# Side-chain replacements in a minibinder against a Lon proteolytic domain

The surface covered by this binder centred on a largely hydrophobic helix, with acidic residues near both ends and a strand, a loop and another helix alongside. It belongs to a Lon proteolytic domain-containing protein from Desulfobulbaceae, and the sequence may represent just one domain.

Target: MRIDEPALDLGVICALASSLMEKPIPSATVVCGEVGLAGEIRAIGHVDIRVKEAERLGFTRFILPKSNRERMSWKPQIRLVGVSTLQELLEIIFVE

Starting 83-residue minibinder: QMKLNKRMKKKFKKFVKEFVKAVKEDDDDVDKKELKEFEKEVEKAADKGILAALEALIRLFKRFKKFKAAFATNFTQQIARAQ

Predicted structure:
């Protein structure tokens, strides 16, 4: 897996936002997705595997692209939160 | 769009400056004029608010993609211990 894989973009952005605003991200949260140049959040690959792994590791919230959430054919135990823009992400990332 | 206070802007500008410095140190052939123009754009965006700052930073990261991944990994590790 390449370190610059698009699926890692949201994690970096969230970490920076957390540092800048001095607000912690609630524990047990996973964030996954690619951010476009206009702030749109794009679908990523392998989302089923990523969700199942997060459940196995004991995470409780999985934030992912809304389009990926809409295409899932099964209901995971972990709470899924779909976002489509950076603005939507920032509204929910710091709140459990 | 949420505005950044003076302290937040200072922290953001320091982050951008450190990224720019690292890019220059890793790549002798980088177009320093272009890099400086991106640096100014990103810092100016912070005056508009957090969303604009992050969007401008995304443009910078995508332009210097190879270095972004290494820098982001170290930064994310520093943040992860707080979670």
């Amino acid at each position: 897996m390449r370190i610059d894989e698009p699926a890692l973009d949201l994690g970096v952005i969230c970490a920076l936002a957390s540092s800048l605003m001095e607000k912690p991200i609630p524990s047990a949260t996973v964030v996954c997705g690619e951010v476009g140049l206009a702030g749109e959040i794009r679908a990523i690959g392998h989302v089923d595997i990523r969700v199942k792994e997060a459940e196995r590791l004991g995470f409780t919230r999985f934030i992912l692209p809304k389009s990926n959430r809409e295409r899932m054919s099964w209901k995971p135990q972990i709470r899924l939160v779909g976002v489509s823009t950076l603005q939507e992400l920032l509204e929910i990332i710091f709140v459990e | 769009q949420m505005k950044l206070n003076k302290r937040m802007k200072k922290k953001f500008k320091k982050f951008v400056k450190e990224f720019v410095k690292a890019v220059k140190e890793d790549d002798d052939d980088v177009d320093k004029k272009e890099l400086k123009e991106f640096e100014k754009e990103v810092e100016k965006a912070a005056d508009k608010g957090i969303l604009a700052a992050l969007e401008a930073l995304i443009r910078l990261f995508k332009r210097f993609k190879k270095f972004k991944a290494a820098f982001a990994t170290n930064f994310t590790q520093q943040i992860a211990r707080a979670q």

Nothing here was measured; every structure and outcome is a computed prediction. Each design made one replacement in the current lead and was compared with it, beginning from the starting sequence.

## p.Glu55Asp

Binder Glu55, in helix 3, grazed target Ala38 and Leu86. The p.Glu55Asp variant was predicted to lose affinity. Aspartate held no steady target contact, perhaps because it carries the same charge on a shorter arm.

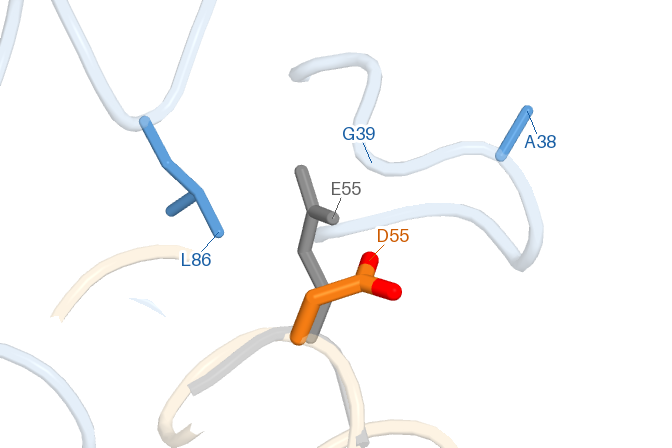
The p.Glu55Asp site, with the old side chain gray, the new one orange, and target Ala38, Gly39 and Leu86 blue. Dashes in these pictures mark polar contacts in a single prediction; the text follows the consensus of the predictions, so the two can differ.

## p.Lys68Pro

Binder Lys68, in helix 4, only brushed target Asp9. The model suggested that p.Lys68Pro left affinity about where it was. Proline made no lasting contact and the binder shifted: its Phe67 met target Val12 while its Phe75 left target Leu16, possibly an even trade.

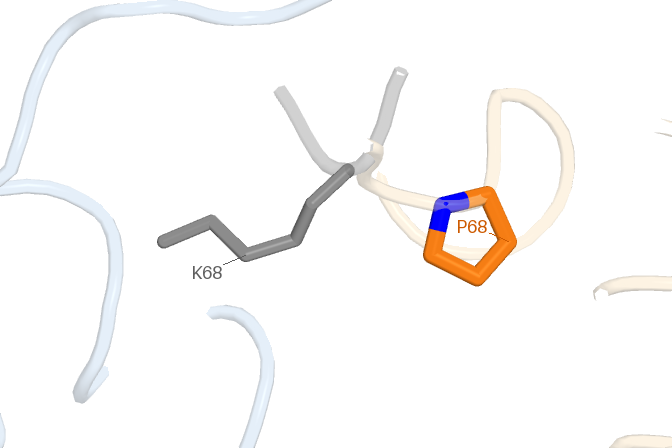
The p.Lys68Pro site, with the old binder laid onto the new pose.

## p.Phe61Ile

Binder Phe61, in helix 3, had no stable target contact. For p.Phe61Ile, the predicted change in binding was a decrease. Isoleucine made no stable contact either, and binder Phe12 gained target Leu16, so the contacts did not explain the loss.

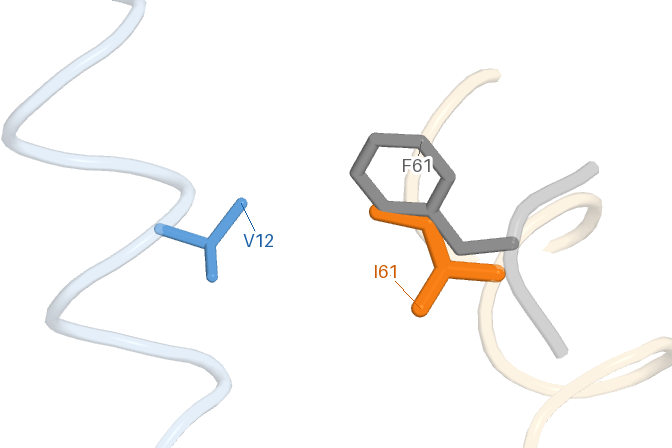
The p.Phe61Ile site beside target Val12.

## p.Phe67Asn

Binder Phe67, in helix 4, lacked a consistent partner on the target. The p.Phe67Asn variant gained predicted affinity and became the current lead. Asparagine found no partner either, but binder Phe12, Phe15 and Ala72 picked up target Leu16, Val12 and Leu8, respectively. The benefit was probably indirect, through the way the helices settled.

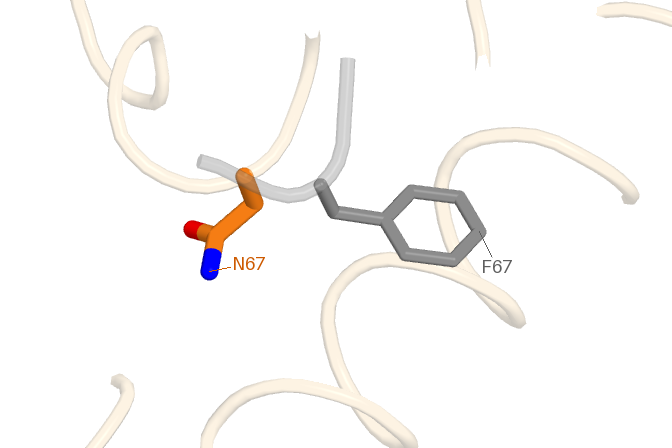
The p.Phe67Asn site in close-up.

## p.Phe75Ser

Binder Phe75, in helix 4, rested against target Val12, Ala15 and Leu16. The model suggested that p.Phe75Ser left affinity far lower than before. Serine kept none of those contacts, and the binder shifted, rearranging its packing elsewhere. A small polar group presumably could not cover this hydrophobic patch.

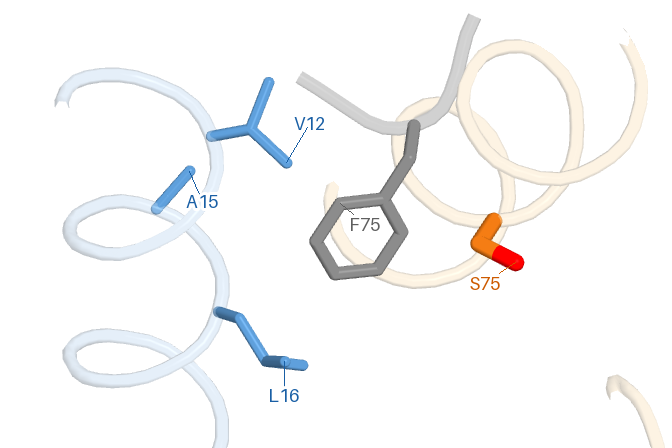
The p.Phe75Ser site with target Val12, Ala15 and Leu16.

## p.Lys11Val

Binder Lys11, in helix 1, hydrogen-bonded to the target's Ser19 backbone, lay against its Leu20 and formed a salt bridge with its Glu22. The computed effect of p.Lys11Val was a large decrease in binding. The binder could no longer be placed reliably, leaving its new contacts unknown. Valine lacks both the reach and the charged amine that this site probably required.

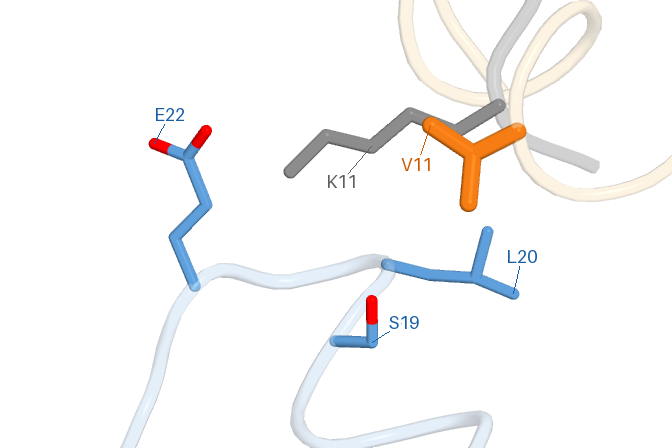
The p.Lys11Val site with target Ser19, Leu20 and Glu22.

## p.Phe61Met

In the current lead, binder Phe61 touched target Asp9 and Val12. The p.Phe61Met variant was predicted to keep roughly the same affinity and was not carried forward. Methionine preserved both contacts, suggesting that a long, flexible hydrophobic chain could stand in for the ring.

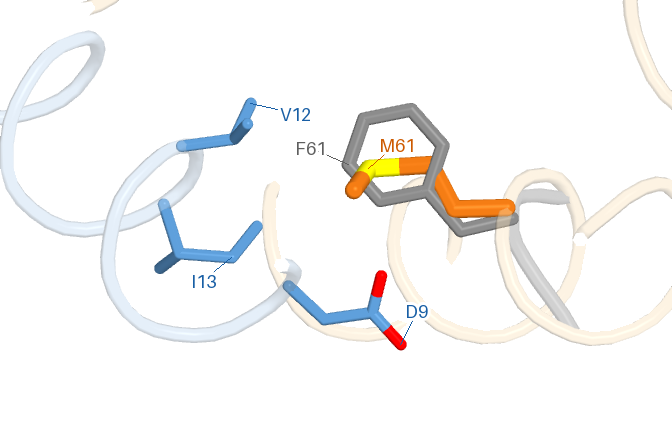
The p.Phe61Met site with target Asp9, Val12 and Ile13.

## p.Phe12Val

Binder Phe12, in helix 1, spanned target Leu16 and Leu20. The model put affinity lower after p.Phe12Val. Valine reached only Leu20, and although binder Leu57 picked up Leu16, other contacts with target Leu8 and Val12 disappeared. Valine was probably too short to bridge the two leucines.

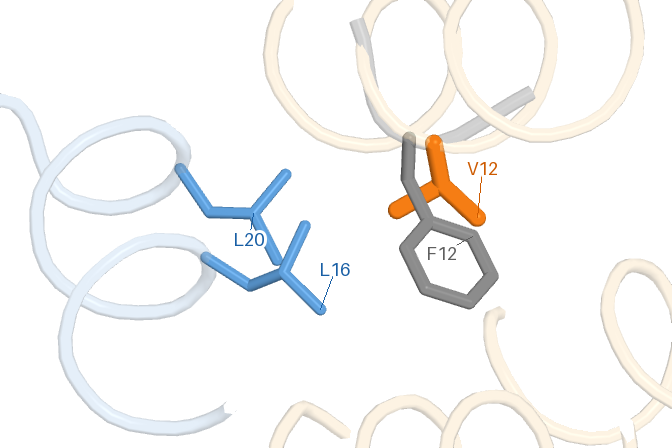
The p.Phe12Val site with target Leu16 and Leu20.

## p.Gln83Lys

Gln83, at the binder's C-terminus, hydrogen-bonded to target Ser18 and touched target Pro24. No appreciable change in binding was predicted for p.Gln83Lys, and the current lead stayed. Lysine merely skimmed target Ser27, so the lost terminal contacts were probably worth little.

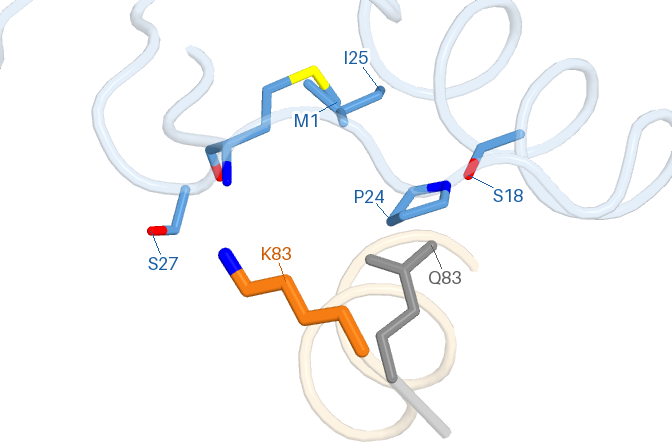
The p.Gln83Lys site with target residues including Ser18, Pro24 and Ser27.

## p.Phe75Met

Binder Phe75 still covered target Val12, Ala15 and Leu16. The p.Phe75Met variant lost predicted affinity. Methionine found no steady contact, and the binder moved, with its Phe15 and Phe61 leaving target Val12. Hydrophobicity alone seemed insufficient without the ring's broad, rigid face.

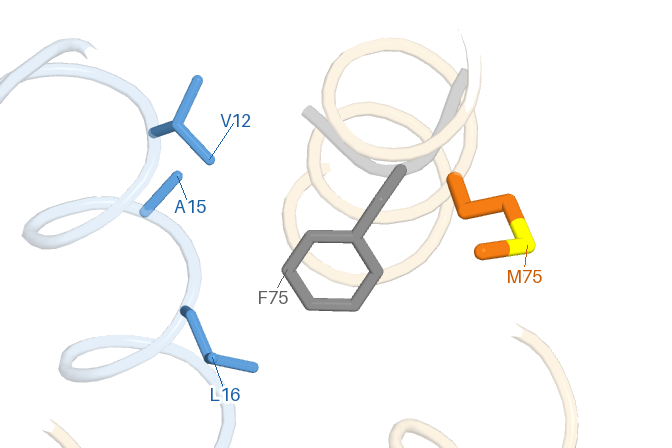
The p.Phe75Met site with target Val12, Ala15 and Leu16.

## p.Ile58Ala

Binder Ile58, in helix 3, sat against target Ile13 and Val35. The model suggested that p.Ile58Ala left affinity about where it was, and isoleucine was retained. Alanine kept only Val35, and binder Lys62 lost its salt bridge to target Asp9. The contacts did not explain why these losses were tolerated.

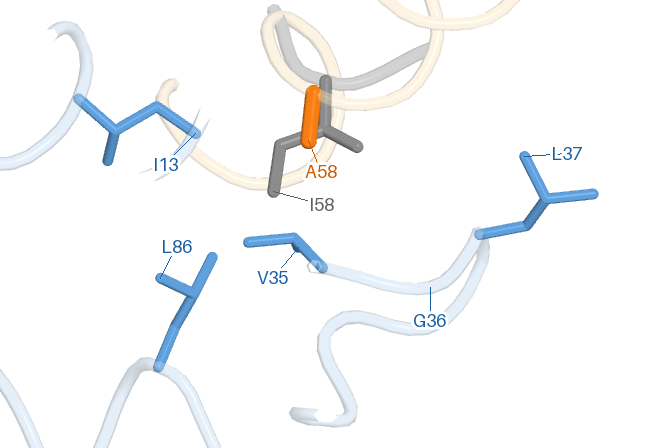
The p.Ile58Ala site with target residues including Ile13, Val35 and Leu37.

## p.Leu54Phe

Binder Leu54, in helix 3, nestled among target Ile13, Leu86 and Leu90. For p.Leu54Phe, the predicted change in binding was an increase, making this design the current lead. Phenylalanine kept those partners and added target Leu16, Ala17 and Leu20. The larger ring likely filled the hydrophobic groove between the two target helices more completely.

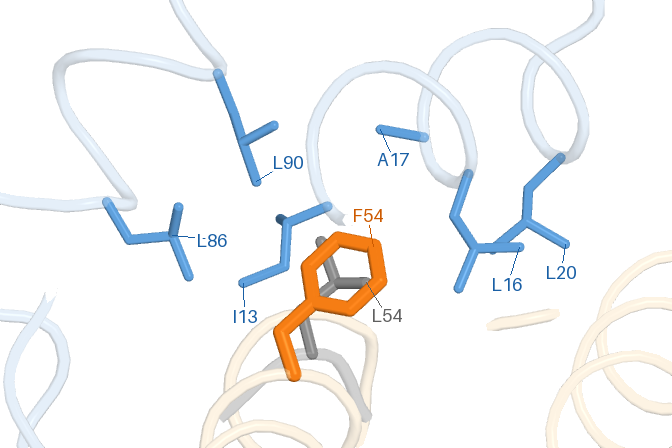
The p.Leu54Phe site with target Ile13, Leu16, Ala17, Leu20, Leu86 and Leu90.

## p.Lys68Tyr

Binder Lys68 now lay against target Asp9 and formed a salt bridge with it. The p.Lys68Tyr variant was predicted to gain affinity and became the current lead. Tyrosine hydrogen-bonded to both the side chain and backbone of Asp9 and leaned on target Val12. Combining polar bonds with ring packing plausibly outweighed the salt bridge.

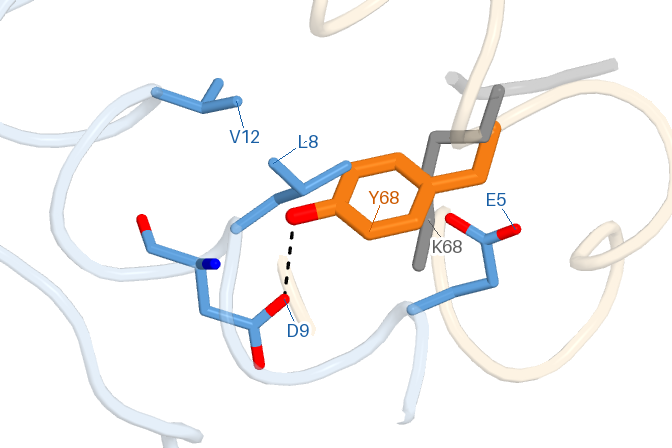
The p.Lys68Tyr site with target Glu5, Leu8, Asp9 and Val12.

## p.Val23Ala

Binder Val23, in helix 1, made no persistent target contact. Modelled affinity was lower after p.Val23Ala. Alanine also stayed off the target, while binder Arg7 and Lys62 lost packing against target Glu22 and Gly36, respectively. Valine may have supported the binder's own fold, though the contacts could not establish that.

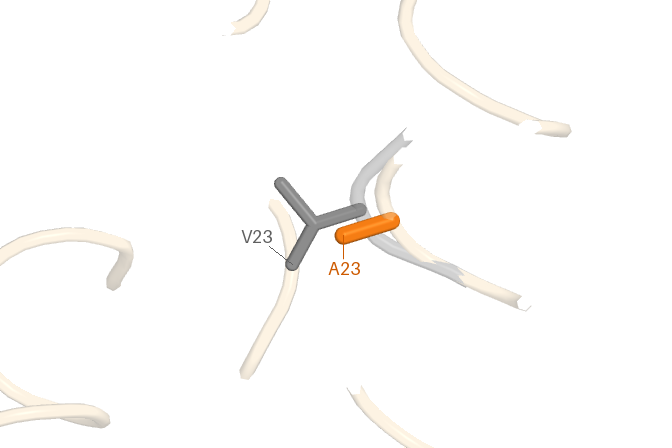
The p.Val23Ala site in close-up.

## p.Phe75Met alongside Phe54 and Tyr68

In this background, binder Phe75 contacted target Ala15 and Leu16. The predicted effect of p.Phe75Met was again a decrease in binding. Methionine failed to settle on the target, although binder Ile79 gained target Ser19. The preference for a ring apparently survived the changes elsewhere.

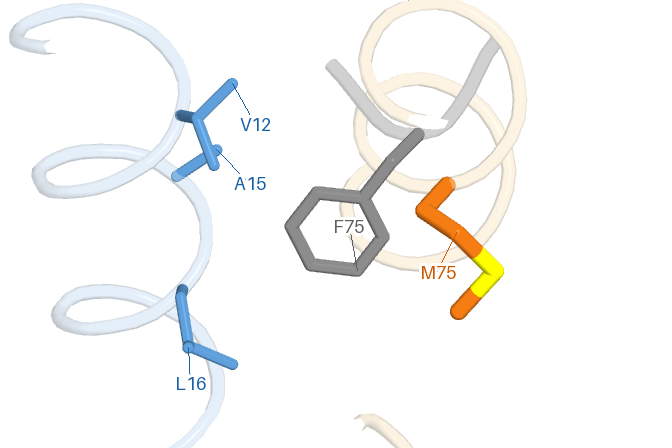
The p.Phe75Met site beside target Val12, Ala15 and Leu16.

## p.Lys65Phe

Binder Lys65, in helix 4, had no regular target partner. The p.Lys65Phe variant kept about the same predicted affinity and was not adopted. Phenylalanine found no partner either. Among several changes elsewhere, binder Lys11 swapped its salt bridge to target Glu22 for a hydrogen bond to target Ser19, so gains and losses may have cancelled.

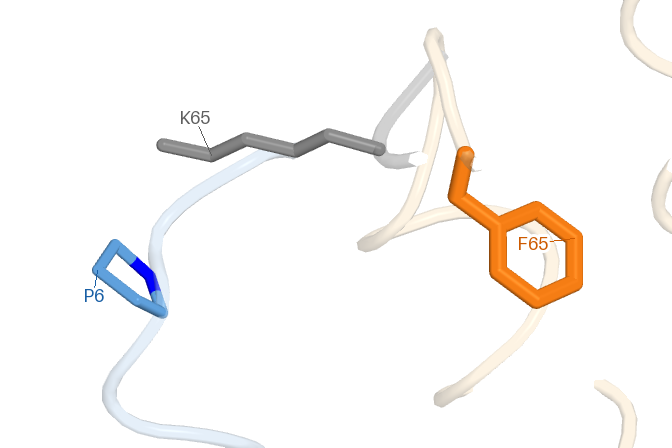
The p.Lys65Phe site near target Pro6.

## p.Leu51Gln

Binder Leu51, in helix 3, pressed against target Leu86 and Gln87. The model suggested that p.Leu51Gln left affinity far lower than before. Glutamine only grazed Gln87, probably because its polar amide was a poor match for the hydrophobic surface of Leu86.

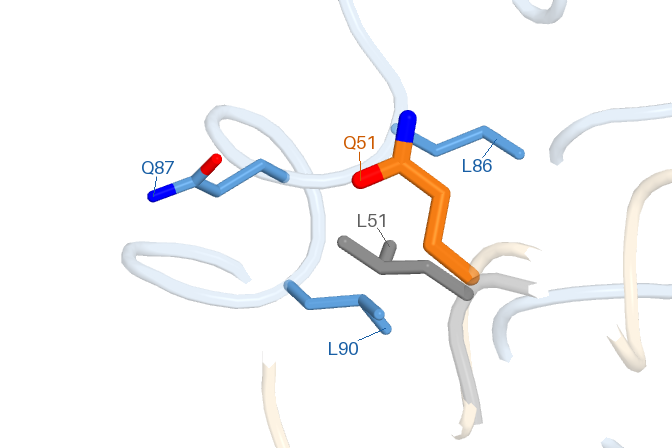
The p.Leu51Gln site with target Leu86, Gln87 and Leu90.

## The combination of p.Leu54Phe, p.Phe67Asn and p.Lys68Tyr

The best design carried these three replacements. It was predicted to bind far better than the starting binder, with a confidently modelled interface.

Final sequence: QMKLNKRMKKKFKKFVKEFVKAVKEDDDDVDKKELKEFEKEVEKAADKGILAAFEALIRLFKRFKKNYAAFATNFTQQIARAQ

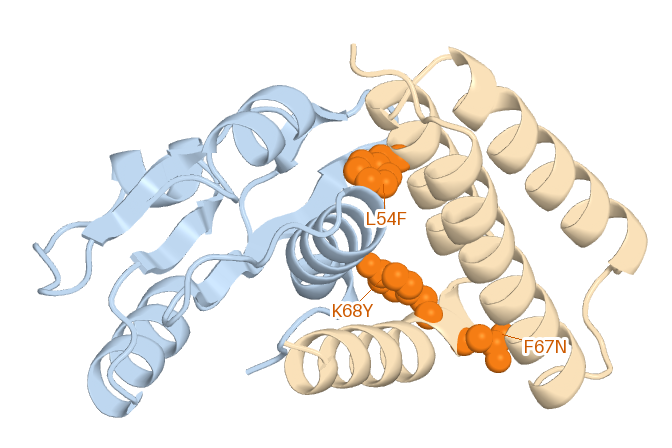
The whole final complex, with the target pale blue, the binder pale orange and the replaced side chains as orange spheres.

## What this target wants from a binder

The predictions favored aromatic cover along the target helix from Val12 to Leu20, supplied by phenylalanines at binder positions 12, 54 and 75. Binder Phe54 also reached the neighbouring target helix, where binder Leu51 provided hydrophobic packing against target Leu86.

At the acidic ends of this surface, they favored side chains that both pack and make polar bonds: binder Lys11 at target Ser19, Leu20 and Glu22, and binder Tyr68 at target Asp9 and Val12. Binder Lys62 paired with target Asp9 and Glu34 but was never varied. Asparagine was preferred to phenylalanine at binder position 67, probably indirectly, while positions 58, 65 and 83 each tolerated the one replacement tried.

The predictions argued against losing the ring at binder position 12 or 75, making Leu51 polar, or trading Lys11 for a short, uncharged residue. They also disfavored Ala23, Asp55 and Ile61 in the binder, so a position with little visible target contact was not necessarily free to change.